Engineer: The target is a DNA-binding protein from Pseudomonas, possibly just one domain of it, and the binder is an antibody Fv, numbered sequentially along each chain.

Target: MSSTQANFVTHPSKNGRDAHNLSSLMERLTTLISRDLARMDNDADIQSLASLTDDQLLLEVISKSATLRSAMDERQLKKELRRAKAKQEFYEDLKEFGGTVKAKDAAVLLNATRQTVNNHIKNGKLIGIKDGTDYLIPAFQFLETGKVNHLEEILGLMSKCAPITQCSFFMASMVDEGKPYEARISVLRRGPTQQELDYIKRDAKLLLSHTAS

Starting design: VH: EVQLQESGPSLVKPSQTLSLTCSVTGDSVKDNYWSWIRKFPGNKLEYMGYILPNGVTYYHPSLKSRISITRDTSKNQHYLQLSSVTTEDTATYYCANGDLEYWGEGTLVTVSA VL: DIVLTQSPATLSVTPGDSVSLSCRASQSVGSDLHWYQQKSHESPRLLIKYASQSMSGIPSRFSGSGSGTDFTLSINSVETEDFGMYFCQQDYDNPDTFGGGTKLEIK

Structure prediction before any mutation:
């Protein structure tokens, strides 16, 4: 589980709107409406809308959009929304652990080439989250130079787990008597006790037995 | 909003060390990575190098023997040193953030005897 | 180093013309290709990131396209404030490199 502290405030708004936030919302709405209008079959439907007053146009566009959306599988939509939310939450958690770097920057941190970084990811020696044609590489894996101690060994114990699962394992807290105390990666970075290292390795092995990527 | 400002001498003699300061407001130097770029006469841009949040640096291979990028997080500044300059180092020097979205105003440095 | 070749070196146009500026990479950079405008006595201004993503506040007449090795910056209906230098830049692999630039000037 994420070790995210309860430091986040849910009451941000004095003075109402940020102009940037409003612009982003308008872009979202424009995109949604454009997509729905593009699903309309013919120019006659578009011309019919164009002849309406502004109030009628707004109401009719909303009504047609709702009709098109109601034809989508509700289960599929809920799945997509849960995926998007989980992805957002993961990257928010990752920010507290230093976020990600590009492959070229990881190459600098390893004193190596970009190709070496890609090979480490492919060989399970480094976590890389595929993003299009490139990798987003969690920064928590690096010290001043090189990798966090024990990282490669522990990744080897989780070699069949998906990258996001591997990240979540490292970001999750160690537990002492049922109470979380410190993220596994933070323990590894500060220098774990042998007992702490043994528990991390044991938990990594157990994760493999319960997951398939 | 992030703002960057270069400062330093406008004239440097050959064989000396060019030293420039970038002052940052609106962001913390320790939380981001910061770049130096120069523009030669004739509008040629060269990326010189950067410093990562953990202090690790990258330098353009052609400059690696002469360049140093450092920072002082307490002053919210980062620095460029380029040693053994020649007239070919005459350029406008810019500091920027790592994504090159925010640039300083630039400072012209002339290397002349 | 990844070499970025911009063409043409100079475009002379009348305000209202539409133009396309080319940037060709010596090897694939995926979509890690960015476009900058630099007017006289100003710092470079990021216009387009990741080949096609316009920065906030950039006029809609600017657009970018391409991937891999061939990239284009298009300006529909050039305005007088658009004259100046245009650079492409890649950050796919170190060192970052810039193209030689295209000067957009009034005919």
């Amino acid at each position: 589980m994420s070790s995210t502290q309860a430091n986040f405030v849910t009451h941000p708004s004095k003075n109402g709107r940020d102009a940037h936030n409003l612009s982003s919302l308008m872009e979202r709405l424009t995109t949604l409406i454009s997509r729905d209008l593009a699903r309309m079959d013919n120019d006659a439907d578009i011309q019919s809308l164009a002849s309406l007053t502004d109030d009628q146009l707004l109401l009719e566009v909303i009504s047609k959009s709702a009709t098109l959306r109601s034809a989508m599988d509700e289960r599929q939509l809920k799945k997509e929304l849960r995926r998007a939310k989980a992805k957002q939450e993961f990257y928010e958690d990752l920010k507290e652990f230093g976020g990600t770097v590009k492959a070229k920057d990881a190459a600098v941190l390893l004193n190596a080439t970009r190709q070496t970084v890609n090979n480490h990811i492919k060989n399970g020696k480094l976590i890389g989250i595929k993003d299009g044609t490139d990798y987003l590489i969690p920064a928590f894996q690096f010290l001043e130079t090189g990798k966090v101690n024990h990282l490669e060994e522990i990744l080897g114990l989780m070699s069949k787990c998906a990258p996001i699962t591997q990240c979540s394992f490292f970001m999750a807290s160690m537990v002492d008597e049922g109470k979380p105390y410190e993220a596994r990666i933070s323990v590894l970075r500060r220098g774990p006790t042998q007992q702490e290292l043994d528990y991390i390795k044991r938990d990594a092995k157990l994760l493999l037995s319960h997951t398939a990527s | 909003e992030v703002q960057l400002q270069e400062s330093g001498p406008s004239l440097v003699k050959p064989s000396q060390t060019l030293s420039l300061t970038c002052s940052v407001t609106g962001d913390s130097v320790k939380d981001n990575y910061w770049s130096w770029i120069r523009k030669f006469p004739g509008n040629k841009l060269e990326y010189m190098g950067y410093i990562l949040p953990n202090g690790v640096t990258y330098y353009h291979p052609s400059l690696k023997s002469r360049i140093s990028i450092t920072r002082d997080t307490s002053k919210n500044q980062h620095y460029l040193q380029l040693s053994s300059v020649t007239t070919e180092d005459t350029a406008t020097y810019y500091c920027a953030n790592g994504d090159l979205e925010y640039w300083g105003e630039g400072t012209l440095v002339t290397v002349s005897a | 180093d990844i070499v970025l070749t911009q063409s043409p070196a100079t475009l002379s146009v009348t305000p209202g013309d539409s133009v396309s500026l080319s940037c060709r990479a010596s090897q694939s950079v995926g979509s890690d290709l960015h476009w900058y405008q630099q007017k006289s006595h100003e710092s470079p201004r990021l216009l387009i990131k990741y080949a096609s993503q316009s920065m906030s506040g950039i006029p809609s007449r600017f657009s970018g396209s391409g991937s891999g090795t061939d990239f284009t910056l298009s300006i529909n209906s050039v305005e007088t404030e658009d004259f100046g230098m245009y650079f492409c830049q890649q950050d796919y692999d170190n060192p970052d490199t810039f193209g030689g630039g295209t000067k957009l000037e009034i005919k």

How does it sit?

Analyst: The structures are modeled, so every binding effect is a prediction, not a measurement. Heavy-chain CDR-H2 lies against a target helix: its Y50 hydrogen-bonds to target D105, while its L52, V56 and Y58 cover target D105, V108 and L109. Light-chain CDR-L3 meets target K102, K104 and R114, all positively charged.

Engineer: The first trial is light-chain D96E, in CDR-L3, where the aspartate forms a salt bridge with target K104. Is the binder predicted to attach better?

Analyst: Yes, it is predicted to attach better, and the mutation is kept. Glutamate retains the bridge and also packs against the lysine, probably thanks to its extra methylene. The pose shifts, bringing heavy-chain Y33 against target P12.

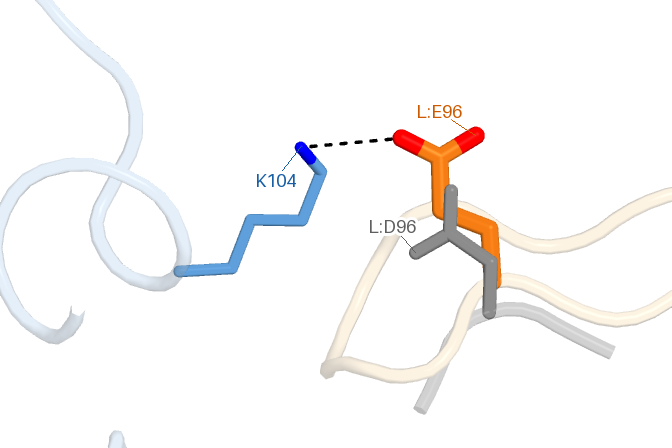
Light-chain D96E beside target K104, with the old side chain gray, the new one orange and target residues blue. The close-ups each come from a single predicted structure, whose polar contacts are dashed; a bond that most other predictions lack is treated as absent in the text.

Engineer: Light-chain D32, in CDR-L1, pairs with target K102 but lies near the like-charged target D134. Does D32E tend to improve or spoil predicted binding?

Analyst: It seems to do neither, so D32 stays. The pose moves, but glutamate keeps both the attraction and the repulsion, which may explain the tie.

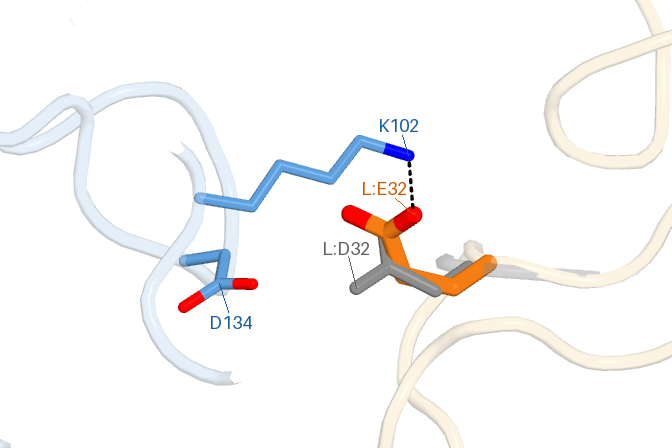
Light-chain D32E with target K102 and D134.

Engineer: Heavy-chain Y33, in CDR-H1, rests on target P12 and D105 and hydrogen-bonds to the latter. True or false: relative to the best design so far, Y33I would favor modeled binding.

Analyst: False; it would disfavor modeled binding and is dropped. In a shifted pose, isoleucine only grazes target D105. Losing the ring and hydroxyl is the likely cost in this setting.

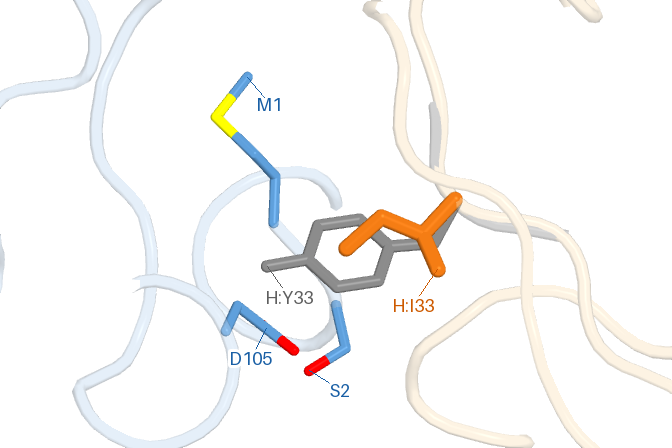
Heavy-chain Y33I with target M1, S2 and D105, the old binder overlaid on the new pose.

Engineer: Heavy-chain D31 brushes target T10 and H11, and light-chain G30 brushes target T133. Does heavy-chain D31Q with light-chain G30Q attach better in the model?

Analyst: No, predicted binding is about as before, and neither is kept. The pose shifts; heavy-chain Q31 finds no lasting partner, and light-chain Q30 merely skims target R114, T133 and D134. Weak contacts apparently give way to equally weak ones.

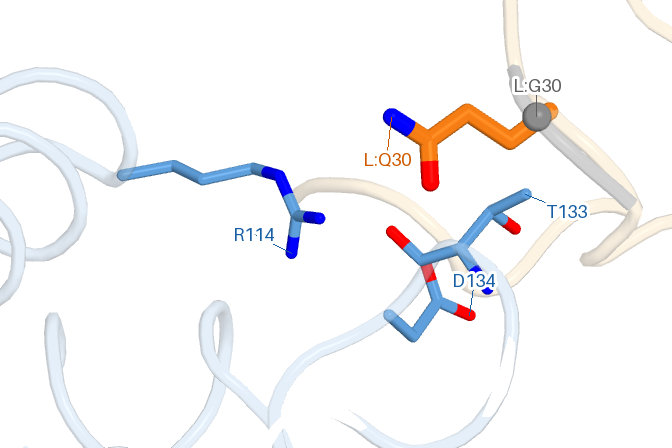
Light-chain G30Q with target R114, T133 and D134.

Engineer: Next is heavy-chain D31R/Y33I/D99Y with light-chain Y50N. Heavy-chain D31 and Y33 sit as before, heavy-chain D99 in CDR-H3 grazes target K14, and light-chain Y50 in CDR-L2 grazes target K102. Does the set improve or spoil predicted binding?

Analyst: It tends to improve it, and all four carry forward. The pose shifts, and heavy-chain Y99 and light-chain D91 now pack against target K102. The other three new residues make little or no contact. An aromatic ring suits lysine's long side chain, but no single mutation can take the credit. Notably, Y33I is unfavorable alone yet acceptable in this company.

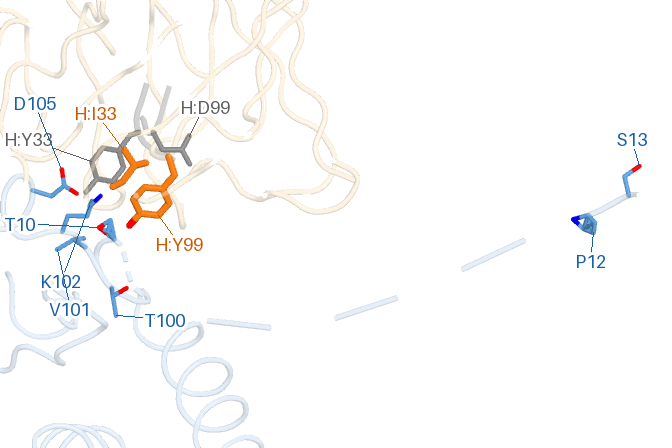
Heavy-chain Y33I/D99Y with target residues including P12, T100, K102 and D105.

Engineer: Now heavy-chain Y58I with light-chain D32E/D91L/Y92E. Heavy-chain Y58 covers target V108, light-chain D32 and D91 form salt bridges with target K102, and light-chain Y92 packs and hydrogen-bonds with target R114. True or false: these would favor predicted binding.

Analyst: False; predicted binding would be essentially unaffected, so none is kept. Light-chain L91 gives up its salt bridge and E32 keeps its own, while light-chain E92 gains one with target R114. Heavy-chain I58 touches target D105 and V108. Gains and losses may cancel.

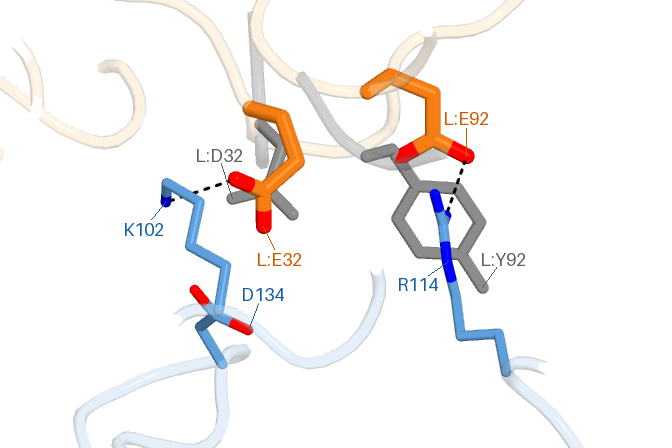
Light-chain D32E/Y92E with target K102, R114 and D134.

Engineer: Heavy-chain Y50 lies against target D105 and hydrogen-bonds to it. Is the binder expected to attach better after Y50H?

Analyst: Yes, it is expected to attach better, and this becomes the best design so far. Histidine keeps both interactions. Some contacts elsewhere fade, but heavy-chain P53 now meets target A139, heavy-chain Y99 hydrogen-bonds to target T100, and light-chain S31 to target T133. The smaller ring may let neighboring loops settle closer.

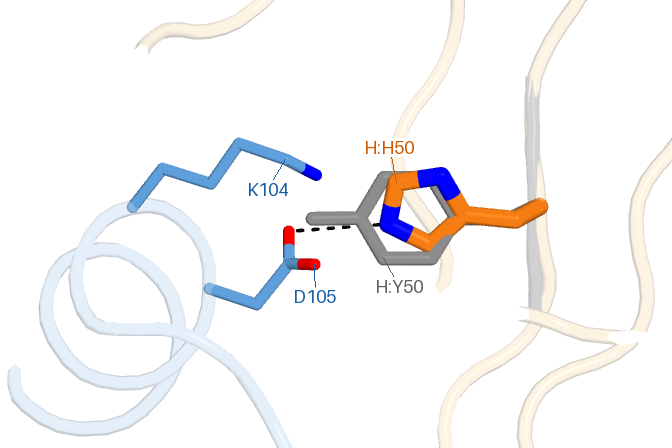
Heavy-chain Y50H with target K104 and D105, the old binder overlaid on the new pose.

Engineer: Heavy-chain Y58 now only brushes target V108, while heavy-chain Y99 hydrogen-bonds to target T100 and lies along target K102. Does Y58H/Y99I improve or spoil modeled binding?

Analyst: It spoils modeled binding badly and is discarded. Heavy-chain H58 packs against target V108, but heavy-chain I99, with neither ring nor hydroxyl, holds nothing steadily. That loss is the likelier cause, though the pair isn't separated.

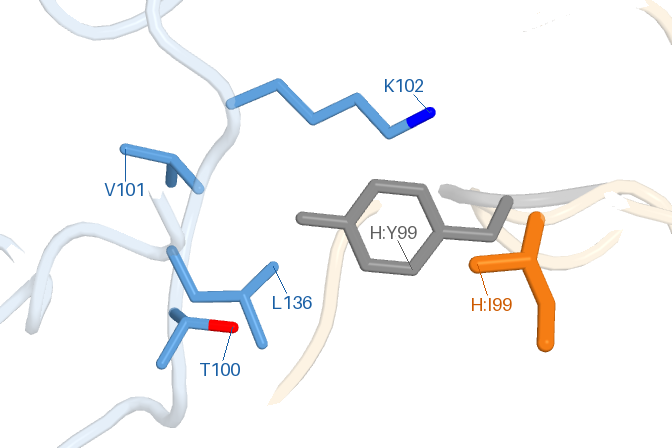
Heavy-chain Y99I with target T100, V101, K102 and L136.

Engineer: Light-chain E96 has packing and a salt bridge with target K104. True or false: E96L would favor predicted binding.

Analyst: False; it would strongly disfavor predicted binding, so glutamate stays. Leucine still packs against the lysine but cannot pair with its charge, and hydrogen bonds to target T100 and T133 disappear too. Nonpolar contact alone seems insufficient here.

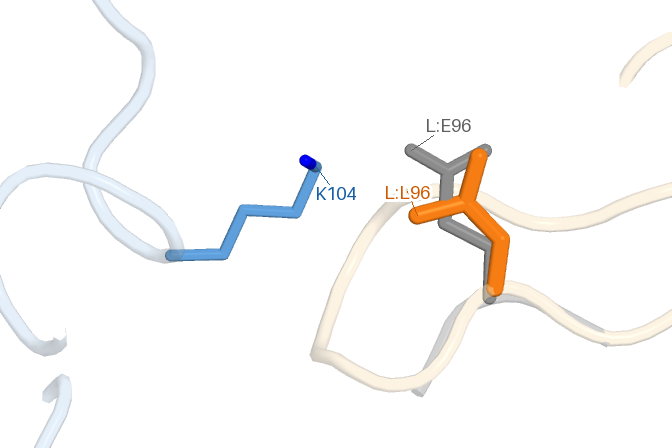
Light-chain E96L with target K104, the old binder overlaid on the new pose.

Engineer: Consider heavy-chain N32V/H50Y/V56T/Y99D. In that chain, N32 has no stable partner, H50 holds target D105, V56 covers target L109, and Y99 holds target T100 and K102. Does the modeled binder attach better?

Analyst: No, it is predicted to attach less well, and the set is dropped. The pose shifts. Heavy-chain Y50 still binds target D105, but T56 only skims the helix, and V32 and D99 lack steady contacts. Undoing two previously accepted mutations and making a nonpolar contact more polar could all contribute.

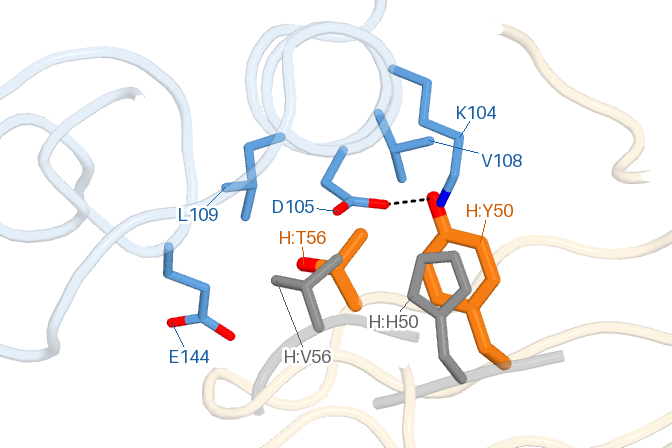
Heavy-chain H50Y/V56T with target K104, D105, V108, L109 and E144.

Engineer: What about heavy-chain N32R, at that unengaged position, with light-chain E96K, replacing the partner of target K104? Do they improve or spoil predicted binding?

Analyst: They spoil it severely in the prediction, and neither is kept. Heavy-chain R32 hydrogen-bonds to the backbone of target K95, but heavy-chain R31 loses a salt bridge it has formed with target E96. Light-chain K96 puts positive charge beside target K104, which pairs with light-chain D91 instead. Given the leucine result, the charge reversal is the main suspect.

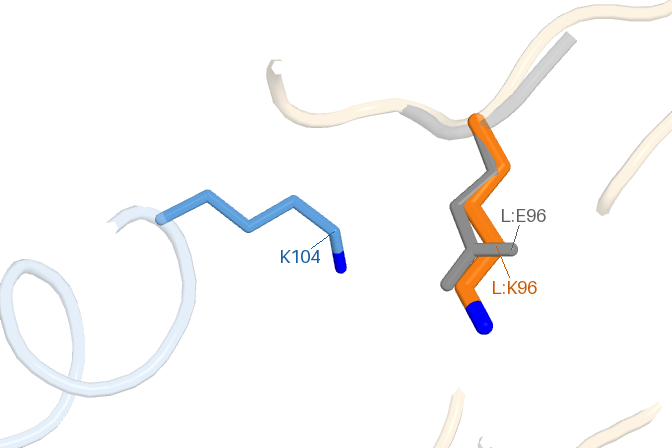
Light-chain E96K with target K104.

Engineer: Next is heavy-chain N54Y/Y58H with light-chain D93G/N94S. Heavy-chain N54 hydrogen-bonds to the backbone of target L143, and light-chain N94 to target K104 and D105. Heavy-chain Y58 grazes target V108, and light-chain D93 grazes target K104 and R114. True or false: the set would favor modeled binding.

Analyst: False; it would sharply disfavor modeled binding and is rejected. No reliable placement emerges, so there are no new contacts to interpret. Replacing both hydrogen-bonding asparagines may matter, but the cause is unresolved.

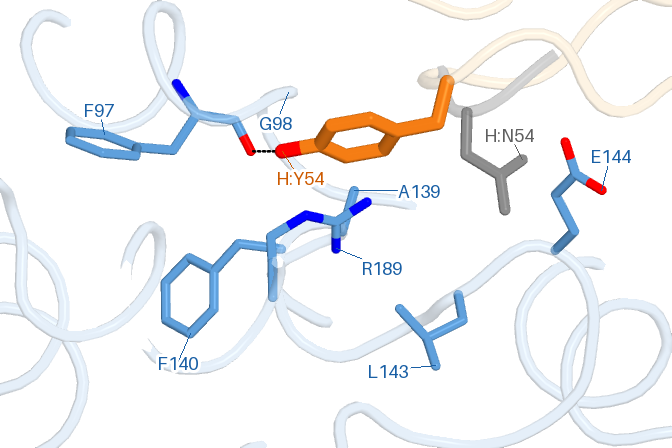
Heavy-chain N54Y with target residues including A139, F140, L143 and E144.

Engineer: Heavy-chain P53, in CDR-H2, rests on target G98 and A139, and light-chain V29, in CDR-L1, has no consistent target contact. Is attachment predicted to be better after heavy-chain P53Q with light-chain V29P?

Analyst: Yes, it is predicted to attach better, and both carry forward. Glutamine keeps the packing and adds hydrogen bonds to the backbone of target G98 and T100. Its amide suits a loop's exposed peptide groups, which proline cannot bond to in this way. Light-chain P29 stays off the target, though it could influence its own loop's shape.

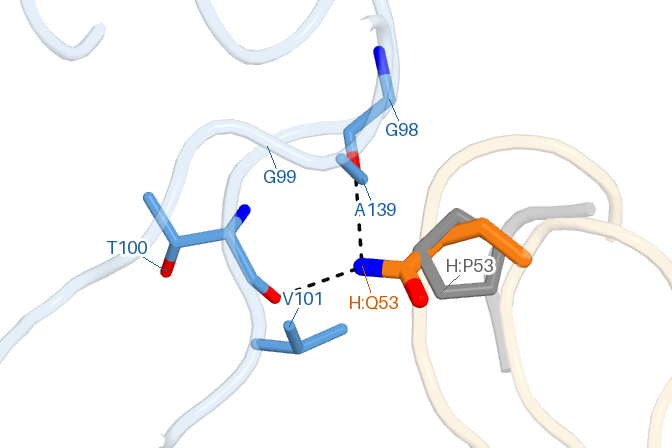
Heavy-chain P53Q with target G98, G99, T100, V101 and A139.

Engineer: Heavy-chain Q53 makes those bonds, and light-chain N50 now hydrogen-bonds to target D131. Does heavy-chain Q53W with light-chain N50R improve or spoil expected binding?

Analyst: It greatly spoils expected binding, so both are dropped. Tryptophan packs against target V101, L109 and A139 but loses the backbone bonds. Arginine pairs with target D131 while approaching the like-charged target K102. The pose shifts and heavy-chain R31 loses target E96. Either bulk or repulsion could be responsible.

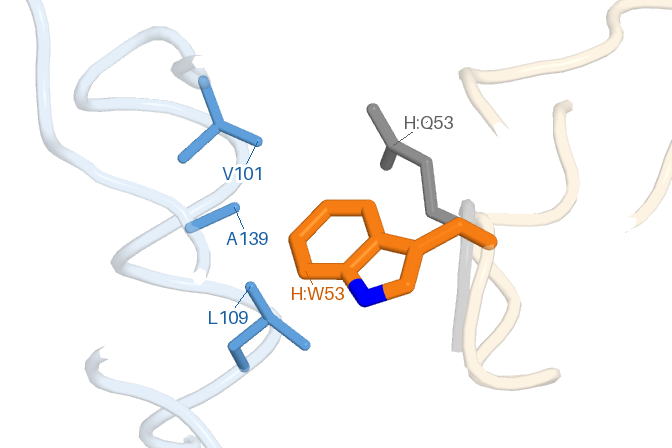
Heavy-chain Q53W with target V101, L109 and A139, the old binder overlaid on the new pose.

Engineer: Heavy-chain R31 forms a salt bridge with target E96, and light-chain S31 hydrogen-bonds to target T133. True or false: heavy-chain R31Q with light-chain S31Y would favor predicted binding.

Analyst: False; it would disfavor predicted binding, and the pair is discarded. Glutamine only brushes target E96 and G98, and tyrosine trades hydrogen bonds for packing on target T133. A new salt bridge from heavy-chain D27 to target K95 apparently cannot compensate.

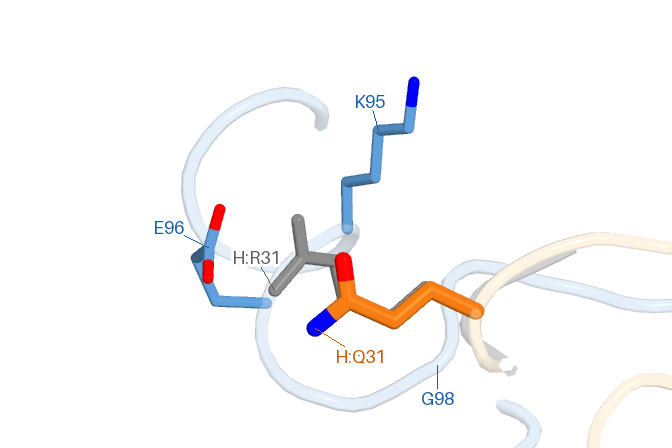
Heavy-chain R31Q with target K95, E96 and G98.

Engineer: Light-chain Y92 lies against target R114 and hydrogen-bonds to it through its own backbone. Does Y92K attach better in the model?

Analyst: No, predicted attachment is about as before, and tyrosine stays. Lysine keeps the packing and backbone bond despite the like charge. Glutamate also kept that bond in an earlier tie, suggesting the backbone matters more than the side chain.

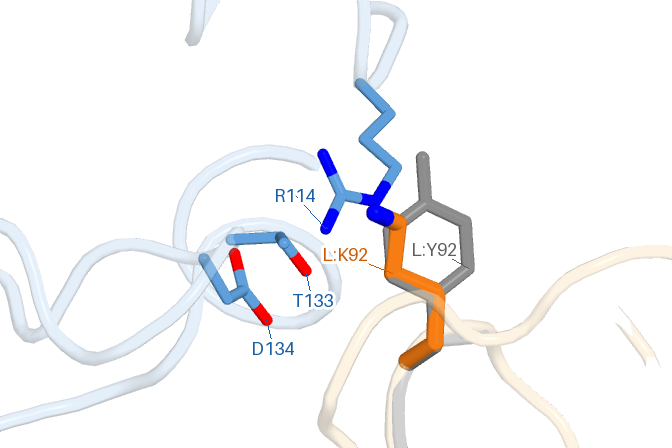
Light-chain Y92K with target R114, T133 and D134.

Engineer: Take heavy-chain Q53P with light-chain D32E. The glutamine bonds to the backbone of target G98 and T100, and the aspartate sits between target K102 and D134. Do they improve or spoil modeled binding?

Analyst: They tend to spoil modeled binding and are not kept. Proline loses those bonds and only skims the site. Glutamate retains the aspartate's contacts, though light-chain hydrogen bonds to target D131 and the backbone of T133 disappear. Since D32E alone was neutral earlier, losing glutamine is the likelier cause.

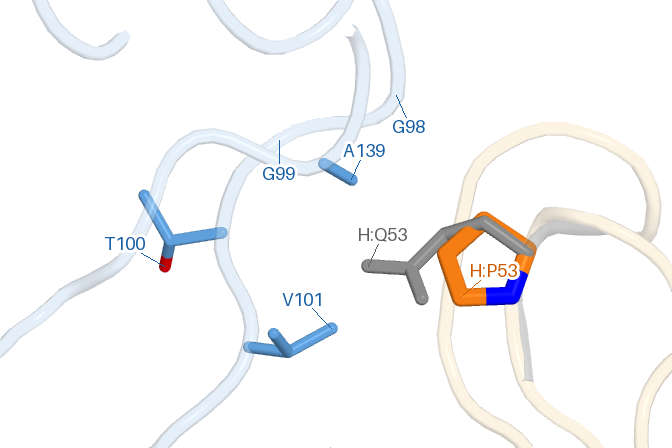
Heavy-chain Q53P with target G98, G99, T100, V101 and A139.

Engineer: Which design is best overall?

Analyst: The one with heavy-chain D31R/Y33I/Y50H/P53Q/D99Y and light-chain V29P/Y50N/D96E. It is predicted to bind far better than the start, with a confidently modeled interface.

Final design: VH: EVQLQESGPSLVKPSQTLSLTCSVTGDSVKRNIWSWIRKFPGNKLEYMGHILQNGVTYYHPSLKSRISITRDTSKNQHYLQLSSVTTEDTATYYCANGYLEYWGEGTLVTVSA VL: DIVLTQSPATLSVTPGDSVSLSCRASQSPGSDLHWYQQKSHESPRLLIKNASQSMSGIPSRFSGSGSGTDFTLSINSVETEDFGMYFCQQDYDNPETFGGGTKLEIK

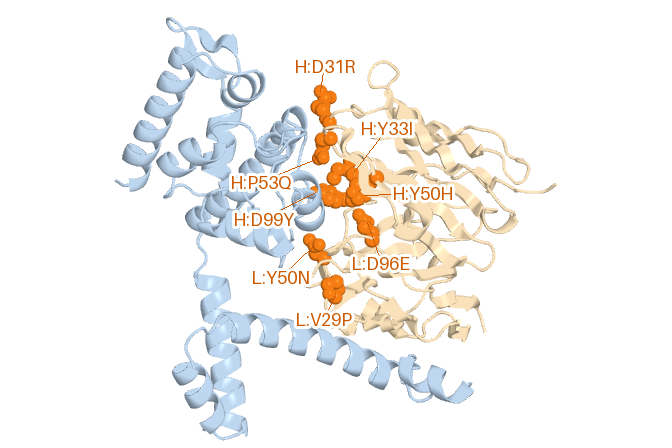
The final complex, with the target pale blue, the binder pale orange and side chains differing from the start as orange spheres.

Engineer: What does this target want from a binder?

Analyst: Most clearly, the predictions favor an acid at light-chain 96 facing target K104, preferably glutamate, and histidine over tyrosine at heavy-chain 50 facing target D105. With less isolated evidence, they favor glutamine at heavy-chain 53 and tyrosine at heavy-chain 99 for the target loop from G98 to K102, arginine at heavy-chain 31 for target E96, and serine at light-chain 31 for target T133.

The preferred design also keeps nonpolar heavy-chain L52 and V56 over target L109, acidic light-chain D32 and D91 beside target K102, and the amides of light-chain N50 and N94 at target D131 and K104/D105. Light-chain 92 appears tolerant.

The predictions argue against a nonpolar or positive residue facing target K104, and against trading hydrogen bonds to the target's loops for bulk alone.